# Tuning an antibody against a K Homology domain

The starting design is an antibody Fv whose heavy chain (HC) and light chain (LC) share the work of gripping a K Homology domain-containing protein from Aegilops tauschii subsp. strangulata.

Target: VETVQPGTPVRSPANNDAQESHTIGVADEHIGAVVGRAGRNITEIIQQASGTRIKISDRGDFIPGTSDRKVTITGTSEAIQAAEAMIMQRVTASQER

Starting design: VH: QVQLVQSGAEVKKPGSSVKVSCKASGGTLSGSVVSWVRQAPGQGLEWMGWIFPSFGITNYAQKFQGRVIITADESSNTAYMELNSLKSEDTAVYYCAKLEHPDDDDPLDSYDIAFGIWGQGTMVTVSS VL: DIVLTQTPLSLPVSLGDQASISCRSSQSLLDSDGNTYLHWYLQKPGQSPKLLIYKASNRYSGVPDRFSGSGSGTDFTLKISRVEAEDLGVYFCSQDVDYSVLTFGAGTKLELK

In silico complex, binder last:
């Protein structure tokens, strides 16, 4: 049986050094706000999220059925959550402009 | 300090593709924005797109969307611009340019602001 | 896209003249960070463009002080206080506000009368 157990998220490992990857979608039109001029916004996010690694898919390489760029965040679970929150904050601000 | 050296001139037939390289020395392309700009003979400057190599983020001018592919290889410190489905009007000199921090080191103006470093240009001639 | 309109398109001068070149933008070039992202380039025949002025009024390294830039919002000027032979060529204004599409003015050819 190939069913995924619902309601059982990947448990954070006891070792806080464990590296995870998490991919979120960001609409193509808002990627500029996440990155900022000369990368200053994305660099700040990386620094404040304990040095997470962030990769953004090329334009045209979208989440299927959308115009969302794939944003992959690699780091500890806590660092990923911090980075994701900061990314979405900038997306929300860009939407309200 | 940083120098951009581009690949040599090319003669292409209509309908073919060209891929121009732009290699940096004396510094890295990582953490920097690279633009591609072309200039047809006797004409002005026309922006084609840019890439931020550290993140693979691209932005293309609408005119070139679907025909241009801008990439970078951090390990070789080289950016590339590929233009497909060439037409005679694509005959131009193609430049790469790097966004840089101004020399004056003013902390209030410390962000990278302008394209101050340009490659030597690559002539691409499209003729039958 | 932001359109930059340069005037004049051709500017004949004698050496030693003062020269003034205008660049007008279809919308404000003031970015959300408080900076104005309008730049000036000189392209001499057979050469790559060379940065002269960044952020409207700042001279790039090695640019003589006879070059000055001014303006804000949508209206910008490049001045050369005393034209020398090495200043001849085509001047372009350029903008890159808010990570948007880069655009260039059509150019102003500074040439001898």
């Amino acid at each position: 049986v190939e069913t995924v157990q619902p309601g059982t998220p990947v448990r954070s490992p006891a070792n806080n050094d464990a590296q995870e990857s998490h991919t979120i979608g960001v609409a193509d039109e808002h990627i500029g706000a996440v990155v900022g001029r000369a990368g200053r916004n994305i660099t700040e996010i990386i620094q404040q999220a304990s040095g997470t690694r962030i990769k953004i898919s090329d334009r045209g390489d979208f989440i299927p059925g959308t115009s969302d760029r794939k944003v992959t965040i690699t780091g500890t679970s806590e660092a990923i959550q911090a980075a994701e929150a900061m990314i979405m904050q900038r997306v929300t601000a860009s939407q309200e402009r | 300090q940083v120098q951009l050296v581009q690949s040599g001139a090319e003669v292409k037939k209509p309908g073919s593709s060209v891929k121009v390289s732009c290699k940096a020395s004396g510094g890295t392309l990582s953490g920097s924005v690279v633009s591609w700009v072309r200039q047809a003979p006797g004409q002005g400057l026309e922006w084609m797109g840019w890439i931020f190599p550290s993140f693979g983020i691209t932005n293309y001018a609408q005119k070139f969307q679907g025909r241009v592919i801008i990439t970078a290889d951090e390990s070789s410190n080289t950016a590339y611009m590929e233009l497909n489905s060439l037409k005679s009007e694509d005959t131009a000199v193609y430049y790469c340019a790097k966004l840089e921090h101004p020399d004056d080191d003013d902390p209030l103006d410390s962000y990278d602001i302008a394209f101050g470093i340009w490659g030597q240009g690559t002539m691409v001639t499209v003729s039958s | 896209d932001i359109v930059l309109t340069q005037t004049p398109l051709s500017l004949p001068v004698s050496l030693g003249d003062q020269a003034s070149i205008s660049c007008r933008s279809s919308q404000s070039l003031l970015d959300s960070d408080g900076n104005t992202y309008l730049h000036w380039y000189l392209q001499k025949p057979g050469q790559s463009p060379k940065l002269l002025i960044y952020k409207a009024s700042n001279r790039y390294s090695g640019v003589p002080d006879r070059f000055s830039g001014s303006g804000s919002g949508t209206d910008f000027t490049l001045k050369i206080s005393r034209v020398e032979a090495e200043d001849l060529g085509v001047y372009f204004c350029s903008q890159d506000v808010d990570y948007s599409v880069l655009t260039f003015g059509a150019g102003t050819k500074l040439e001898l009368k």

Binder residues are marked HC or LC and numbered sequentially along each chain; unmarked residues belong to the target. HC V33, HC F52 and HC L99 gather around A38 in a target loop. HC F55 rests on I42, I46 and I54, and HC I57 on V35 and I56. LC D33 and LC D96 form salt bridges with R40 and R37, respectively, while LC Y37 lies against R37 and LC Y99 against G32 and V35.

All structures here are computed, and every binding verdict comes from assessing those models rather than from experiment. Each variant is compared with the working design, the best so far.

## HC H101F

HC H101, in CDR-H3, has no steady target contact. Does phenylalanine make a difference?

Prediction: Binding is essentially unchanged. HC F101 only grazes A38, probably too lightly to matter, and the mutation is not kept.

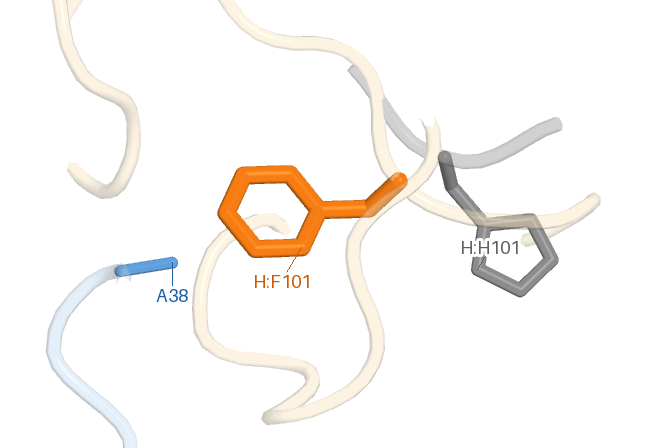
HC H101F near A38, with the old binder overlaid on the new pose (old side chain gray, new orange, target residues blue). Dashes in these pictures mark polar contacts in a single prediction; the description keeps to bonds found in a majority of the models.

## HC F52W and LC V97L

HC F52, in CDR-H2, sits on A38 and G39, while LC V97, in CDR-L3, brushes R37. What happens when both grow?

Prediction: The pair is predicted to impair binding and is dropped. No reliable pose emerges. Crowding against the target loop is plausible, but neither mutation can be singled out.

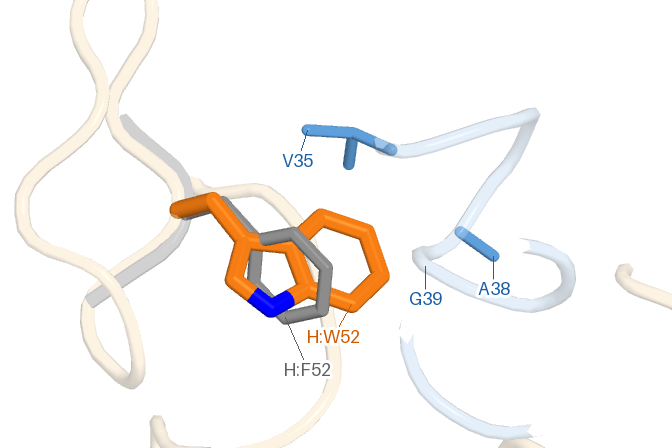
HC F52W near V35, A38 and G39, overlaid on the earlier pose.

## HC G56K

HC G56, in CDR-H2, lies just within reach of I56 and D58. What does a lysine do near that acid?

Prediction: Computed binding stays about level, so glycine remains. The pose is uncertain, and a salt bridge with D58 cannot be assumed.

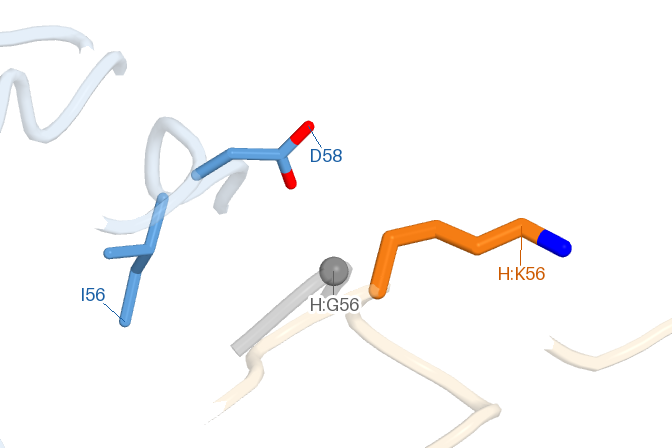
HC G56K with target I56 and D58.

## HC D112T and LC D98Y

HC D112, in CDR-H3, lightly touches R37 and A38, and LC D98, in CDR-L3, skims R37. How does the design fare with neutral residues here?

Prediction: This variant is predicted to bind worse and is set aside. It has no dependable pose. Removing negative charge near an arginine may be the cost, though the two mutations are not separated.

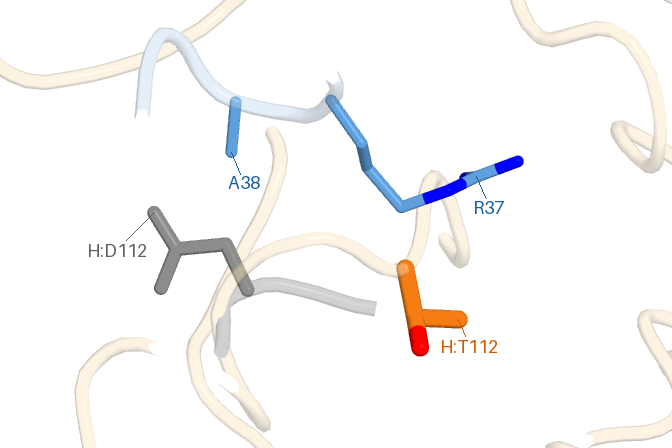
HC D112T near R37 and A38, overlaid on the earlier pose.

## LC D96W and LC V97S

LC D96 holds R37 through a salt bridge and a backbone hydrogen bond, while LC V97 scarcely reaches it. What do tryptophan and serine bring?

Prediction: The pair is computed to be neutral and is not adopted. LC W96 keeps the backbone bond and lies against R37, and LC S97 adds a backbone bond to it. These contacts may offset the lost salt bridge.

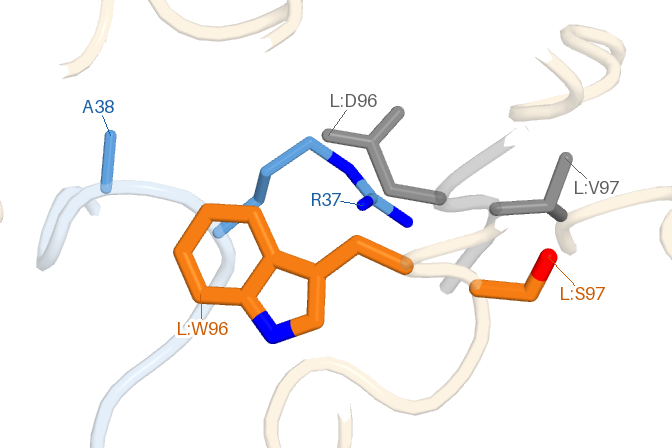
LC D96W and LC V97S with R37 and A38.

## LC Y99F and LC S100D

In CDR-L3, LC Y99 contacts G32 and V35, and LC S100 has no lasting partner. What follows from removing the tyrosine hydroxyl and adding an acid next door?

Prediction: Together they are predicted to improve binding, and both enter the working design. LC F99 now rests on R37 and A38, while LC D100 makes no steady contact. LC Y37 gains a hydrogen bond to R40, and LC V97 a backbone bond to R37. A better fit around the arginines seems likely, but the credit cannot be divided.

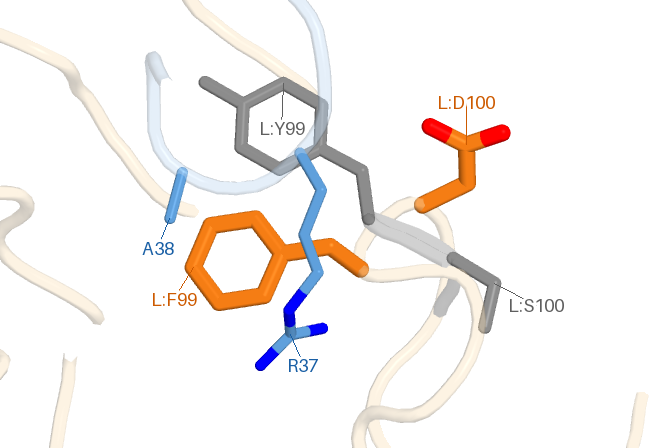
LC Y99F and LC S100D with R37 and A38, the old binder overlaid on the new pose.

## HC S110G and LC F99I

HC S110, in CDR-H3, leans on R40, and LC F99 covers R37 and A38. How do smaller residues fare?

Prediction: The combination is predicted to weaken binding and is discarded. The pose shifts: HC G110 loses touch with the target, and LC I99 only skims G36 and R37. HC L99 gains contact with A38, apparently too little to compensate.

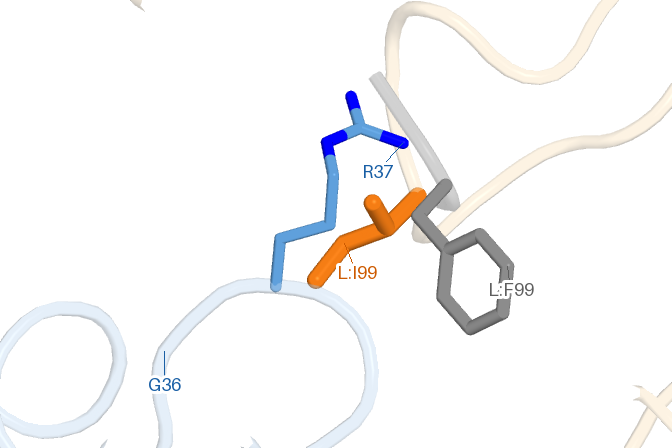
LC F99I near G36 and R37, with the old binder overlaid on the new pose.

## HC F52T

HC F52 still lies over A38 and G39. How does a small, polar threonine compare?

Prediction: The mutation is computed to be unfavorable, so phenylalanine stays. No trustworthy pose is found. Threonine may offer too little nonpolar surface to this loop.

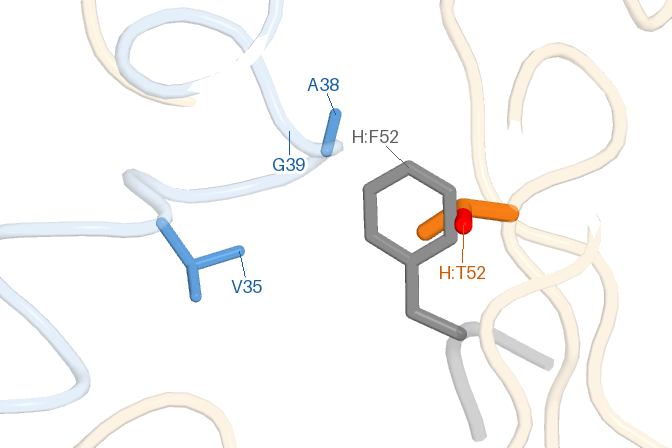
HC F52T with V35, A38 and G39.

## LC Y37R

LC Y37, in CDR-L1, lies against target R37 and hydrogen bonds to both R37 and R40. Can arginine fill that role?

Prediction: Arginine is predicted to impair binding and is not retained. The pose is unresolved, but a positive charge beside the target's arginines would probably be repelled.

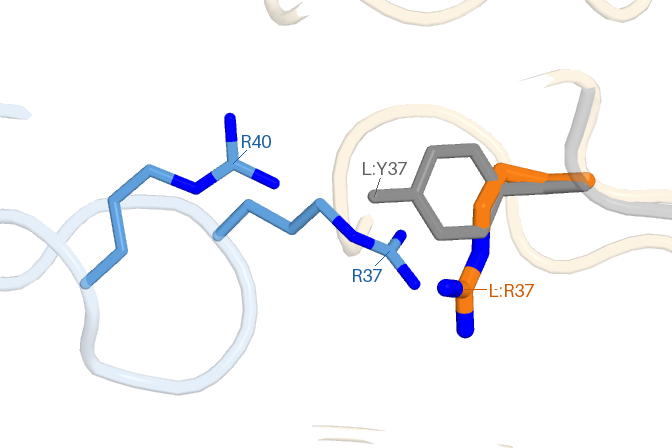
LC Y37R near target R37 and R40, overlaid on the earlier pose.

## HC S54A and HC I57V

In CDR-H2, HC S54 makes a backbone hydrogen bond to K55 on a target strand, and HC I57 contacts V35 and I56. What does trimming both do?

Prediction: This variant is predicted to bind better and becomes the working design. HC A54 and HC V57 keep the same partners, so the contacts do not explain the gain or show which mutation supplies it.

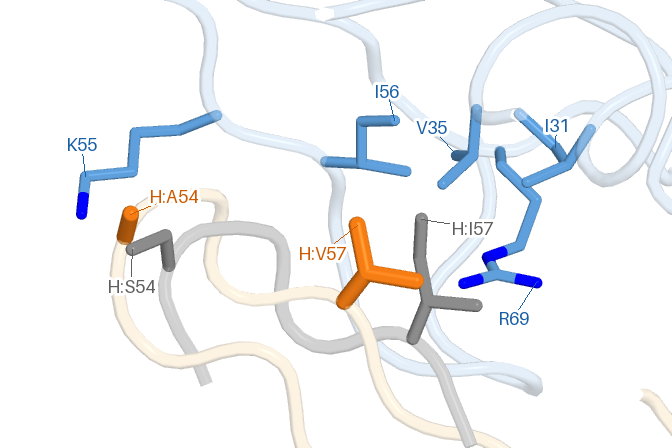
HC I57V and HC S54A with I31, V35, K55, I56 and R69.

## HC T58N and LC F99I

HC T58, in CDR-H2, makes glancing contact with D58, R59 and R69, while LC F99 sits on R37 and A38. What do asparagine and isoleucine do together?

Prediction: They are predicted to weaken binding sharply, and neither is kept. HC N58 grazes only R59 and R69. LC I99 contacts G36 and R37 but leaves A38, and LC Y37 loses its hydrogen bond to R37. Both variants carrying LC F99I lose ground, casting suspicion on it without isolating it.

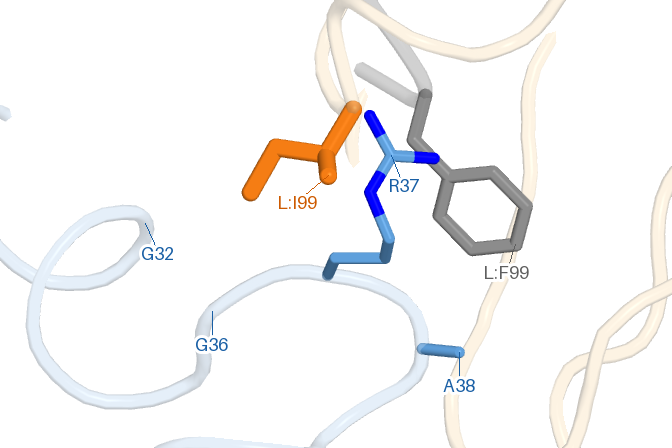
LC F99I with G32, G36, R37 and A38.

## HC G56L

HC G56 has only faint contact with I56 and D58. What changes with leucine in its place?

Prediction: Leucine is computed to be unfavorable, and glycine stays. HC L56 presses on D58 and forms a backbone hydrogen bond to R69, while HC F52 reaches V35. However, the backbone bonds from HC A54 to K55 and HC F55 to I56 disappear, as does the salt bridge from framework HC E74 to K55. Leucine seems to displace the loop from the strand, although the earlier lysine result shows that not every side chain is costly.

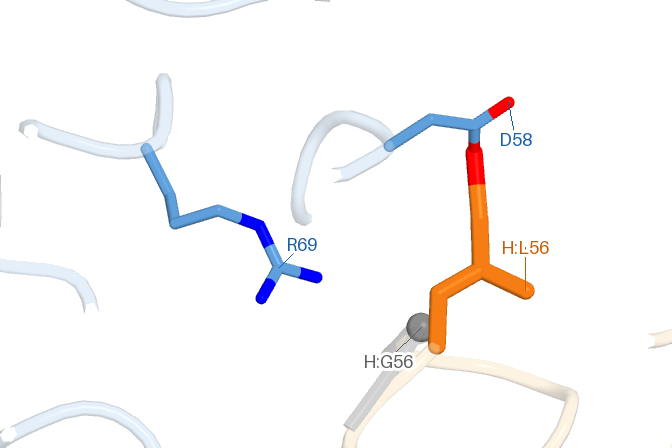
HC G56L with D58 and R69, the old binder overlaid on the new pose.

## LC Y37W

LC Y37 combines ring contact on R37 with hydrogen bonds to R37 and R40. How does a larger aromatic compare?

Prediction: Tryptophan is predicted to bind worse and is left out. LC W37 still lies against R37, but the hydrogen bonds vanish, along with the salt bridges HC D112 has by now formed to both arginines. Tyrosine's size and hydroxyl probably help organize this polar cluster.

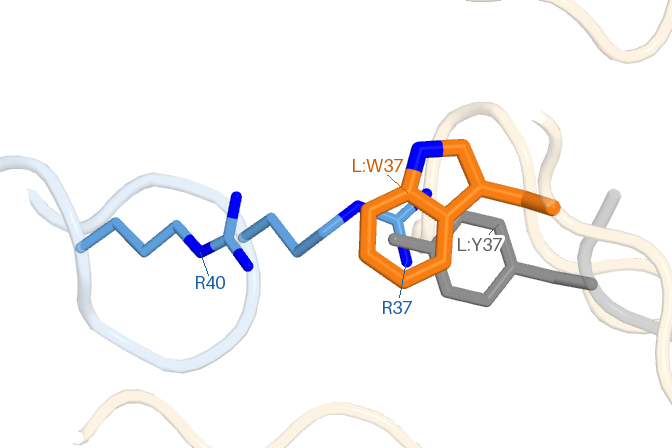
LC Y37W with target R37 and R40.

## LC D33K

LC D33, in CDR-L1, forms a salt bridge with R40 on a target helix. What does reversing the charge do?

Prediction: The reversal is predicted to impair binding severely, so aspartate remains. LC K33 puts a positive charge beside R40, and LC Y37 loses its hydrogen bond to R37. Attraction has likely become repulsion.

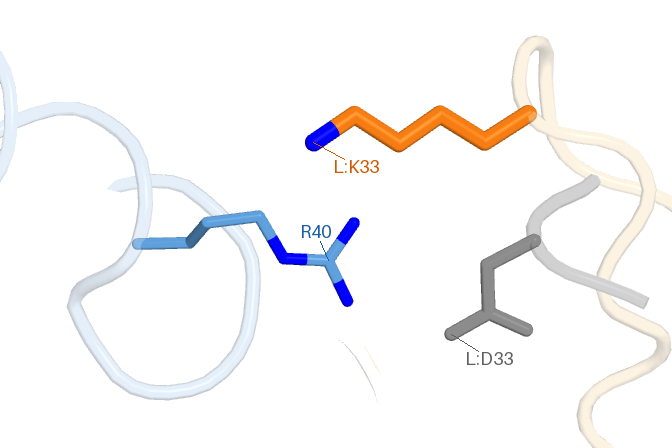
LC D33K with R40.

## LC F99L

LC F99 lays its ring on R37 and A38. Can leucine, also hydrophobic, stand in?

Prediction: This variant is predicted to bind far worse and is dropped. It yields no reliable pose. Alongside the isoleucine variants, this suggests a need for a flat aromatic face, which can stack against arginine.

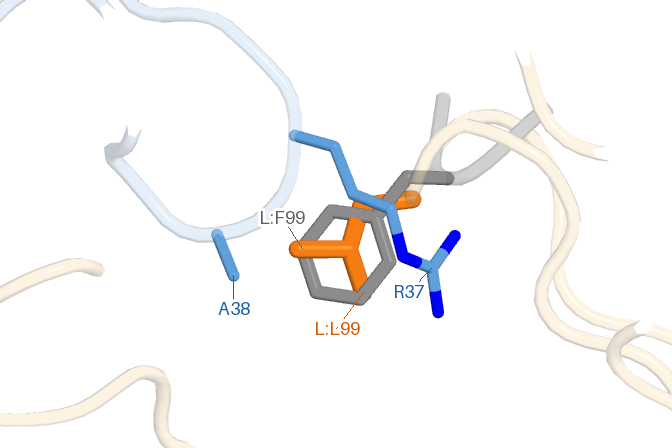
LC F99L near R37 and A38, overlaid on the earlier pose.

## HC F55G

HC F55, in CDR-H2, rests on helix residues I42 and I46, and its backbone hydrogen bonds to the backbone of I56. What happens without the side chain?

Prediction: Glycine is computed to be strongly unfavorable and is not kept. The model settles on no clear pose. The ring probably serves as a hydrophobic anchor, and glycine's flexibility may also loosen the strand pairing.

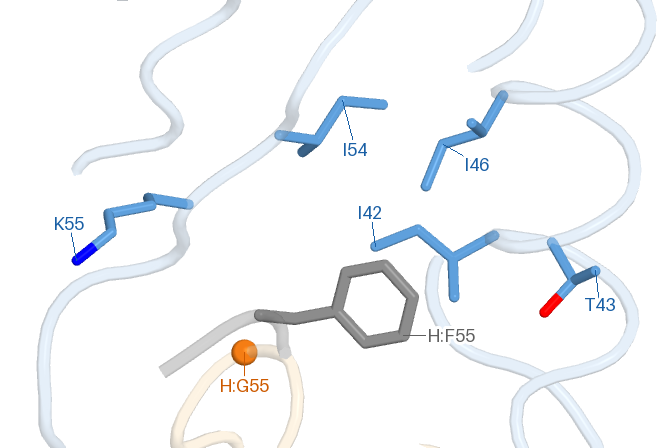
HC F55G with I42, T43, I46, I54 and K55.

## HC F52I

HC F52 continues to cover A38 and G39. How does isoleucine compare?

Prediction: Isoleucine is predicted to strengthen binding and joins the working design. HC I52 contacts A38, and HC V33 regains its contact there. A compact hydrophobic residue may let the loop settle closer. Threonine is similarly branched but polar, while tryptophan, tried only in a pair, is much bulkier.

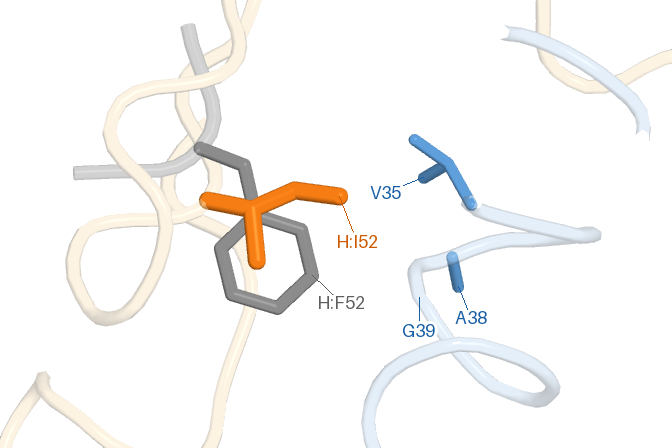
HC F52I with V35, A38 and G39.

## HC G31L

HC G31, in CDR-H1, has no steady hold on the target. What does adding a leucine do?

Prediction: The mutation is predicted to improve binding and is carried forward. HC L31 brushes helix residues T43 and I46, while HC I52 loses its contact with A38. Extra nonpolar cover may help, but such light contacts explain the gain only partly.

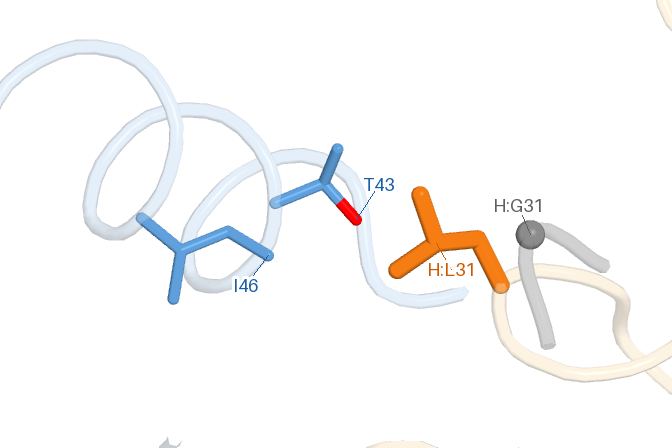
HC G31L with T43 and I46.

## The final design

The best design overall carries HC G31L, HC F52I, HC S54A, HC I57V, LC Y99F and LC S100D. It is predicted to bind far better than the start, with a confidently modelled interface.

Final design: VH: QVQLVQSGAEVKKPGSSVKVSCKASGGTLSLSVVSWVRQAPGQGLEWMGWIIPAFGVTNYAQKFQGRVIITADESSNTAYMELNSLKSEDTAVYYCAKLEHPDDDDPLDSYDIAFGIWGQGTMVTVSS VL: DIVLTQTPLSLPVSLGDQASISCRSSQSLLDSDGNTYLHWYLQKPGQSPKLLIYKASNRYSGVPDRFSGSGSGTDFTLKISRVEAEDLGVYFCSQDVDFDVLTFGAGTKLELK

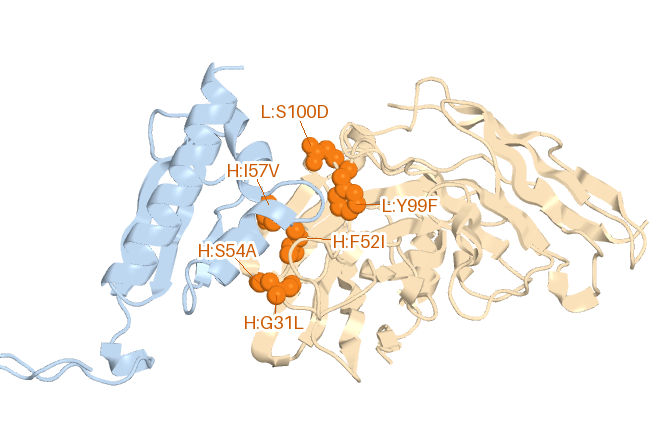
The final complex, with the target pale blue, the binder pale orange and side chains that differ from the start as orange spheres.

## What this target wants

Around R37 and R40, the predictions favor acids and aromatic rings. LC D33 pairs with R40, LC D96 with R37 and HC D112 with both, although LC D96 can be exchanged without predicted loss as part of one double mutation. LC Y37 offers R37 a ring and a hydrogen bond, LC F99 covers R37 and A38, and HC Y111 lies against R40.

On the neighboring helix and strand, they favor a large hydrophobic anchor, HC F55, against I42, I46 and I54. Backbone hydrogen bonds run from HC P53 and HC A54 to K55 and from HC F55 to I56, supported by HC E74 pairing with K55 and HC T58 bonding to D58. Aliphatic residues suit the surroundings: HC V33 on A38, HC V57 on V35, isoleucine at HC 52 and leucine at HC 31.

The models argue against positive charge beside the arginines, tryptophan at LC 37, aliphatic replacements for LC F99, threonine at HC 52 and removal of the HC F55 ring. They also disfavor added contacts that cost the strand pairing, as with leucine at HC 56.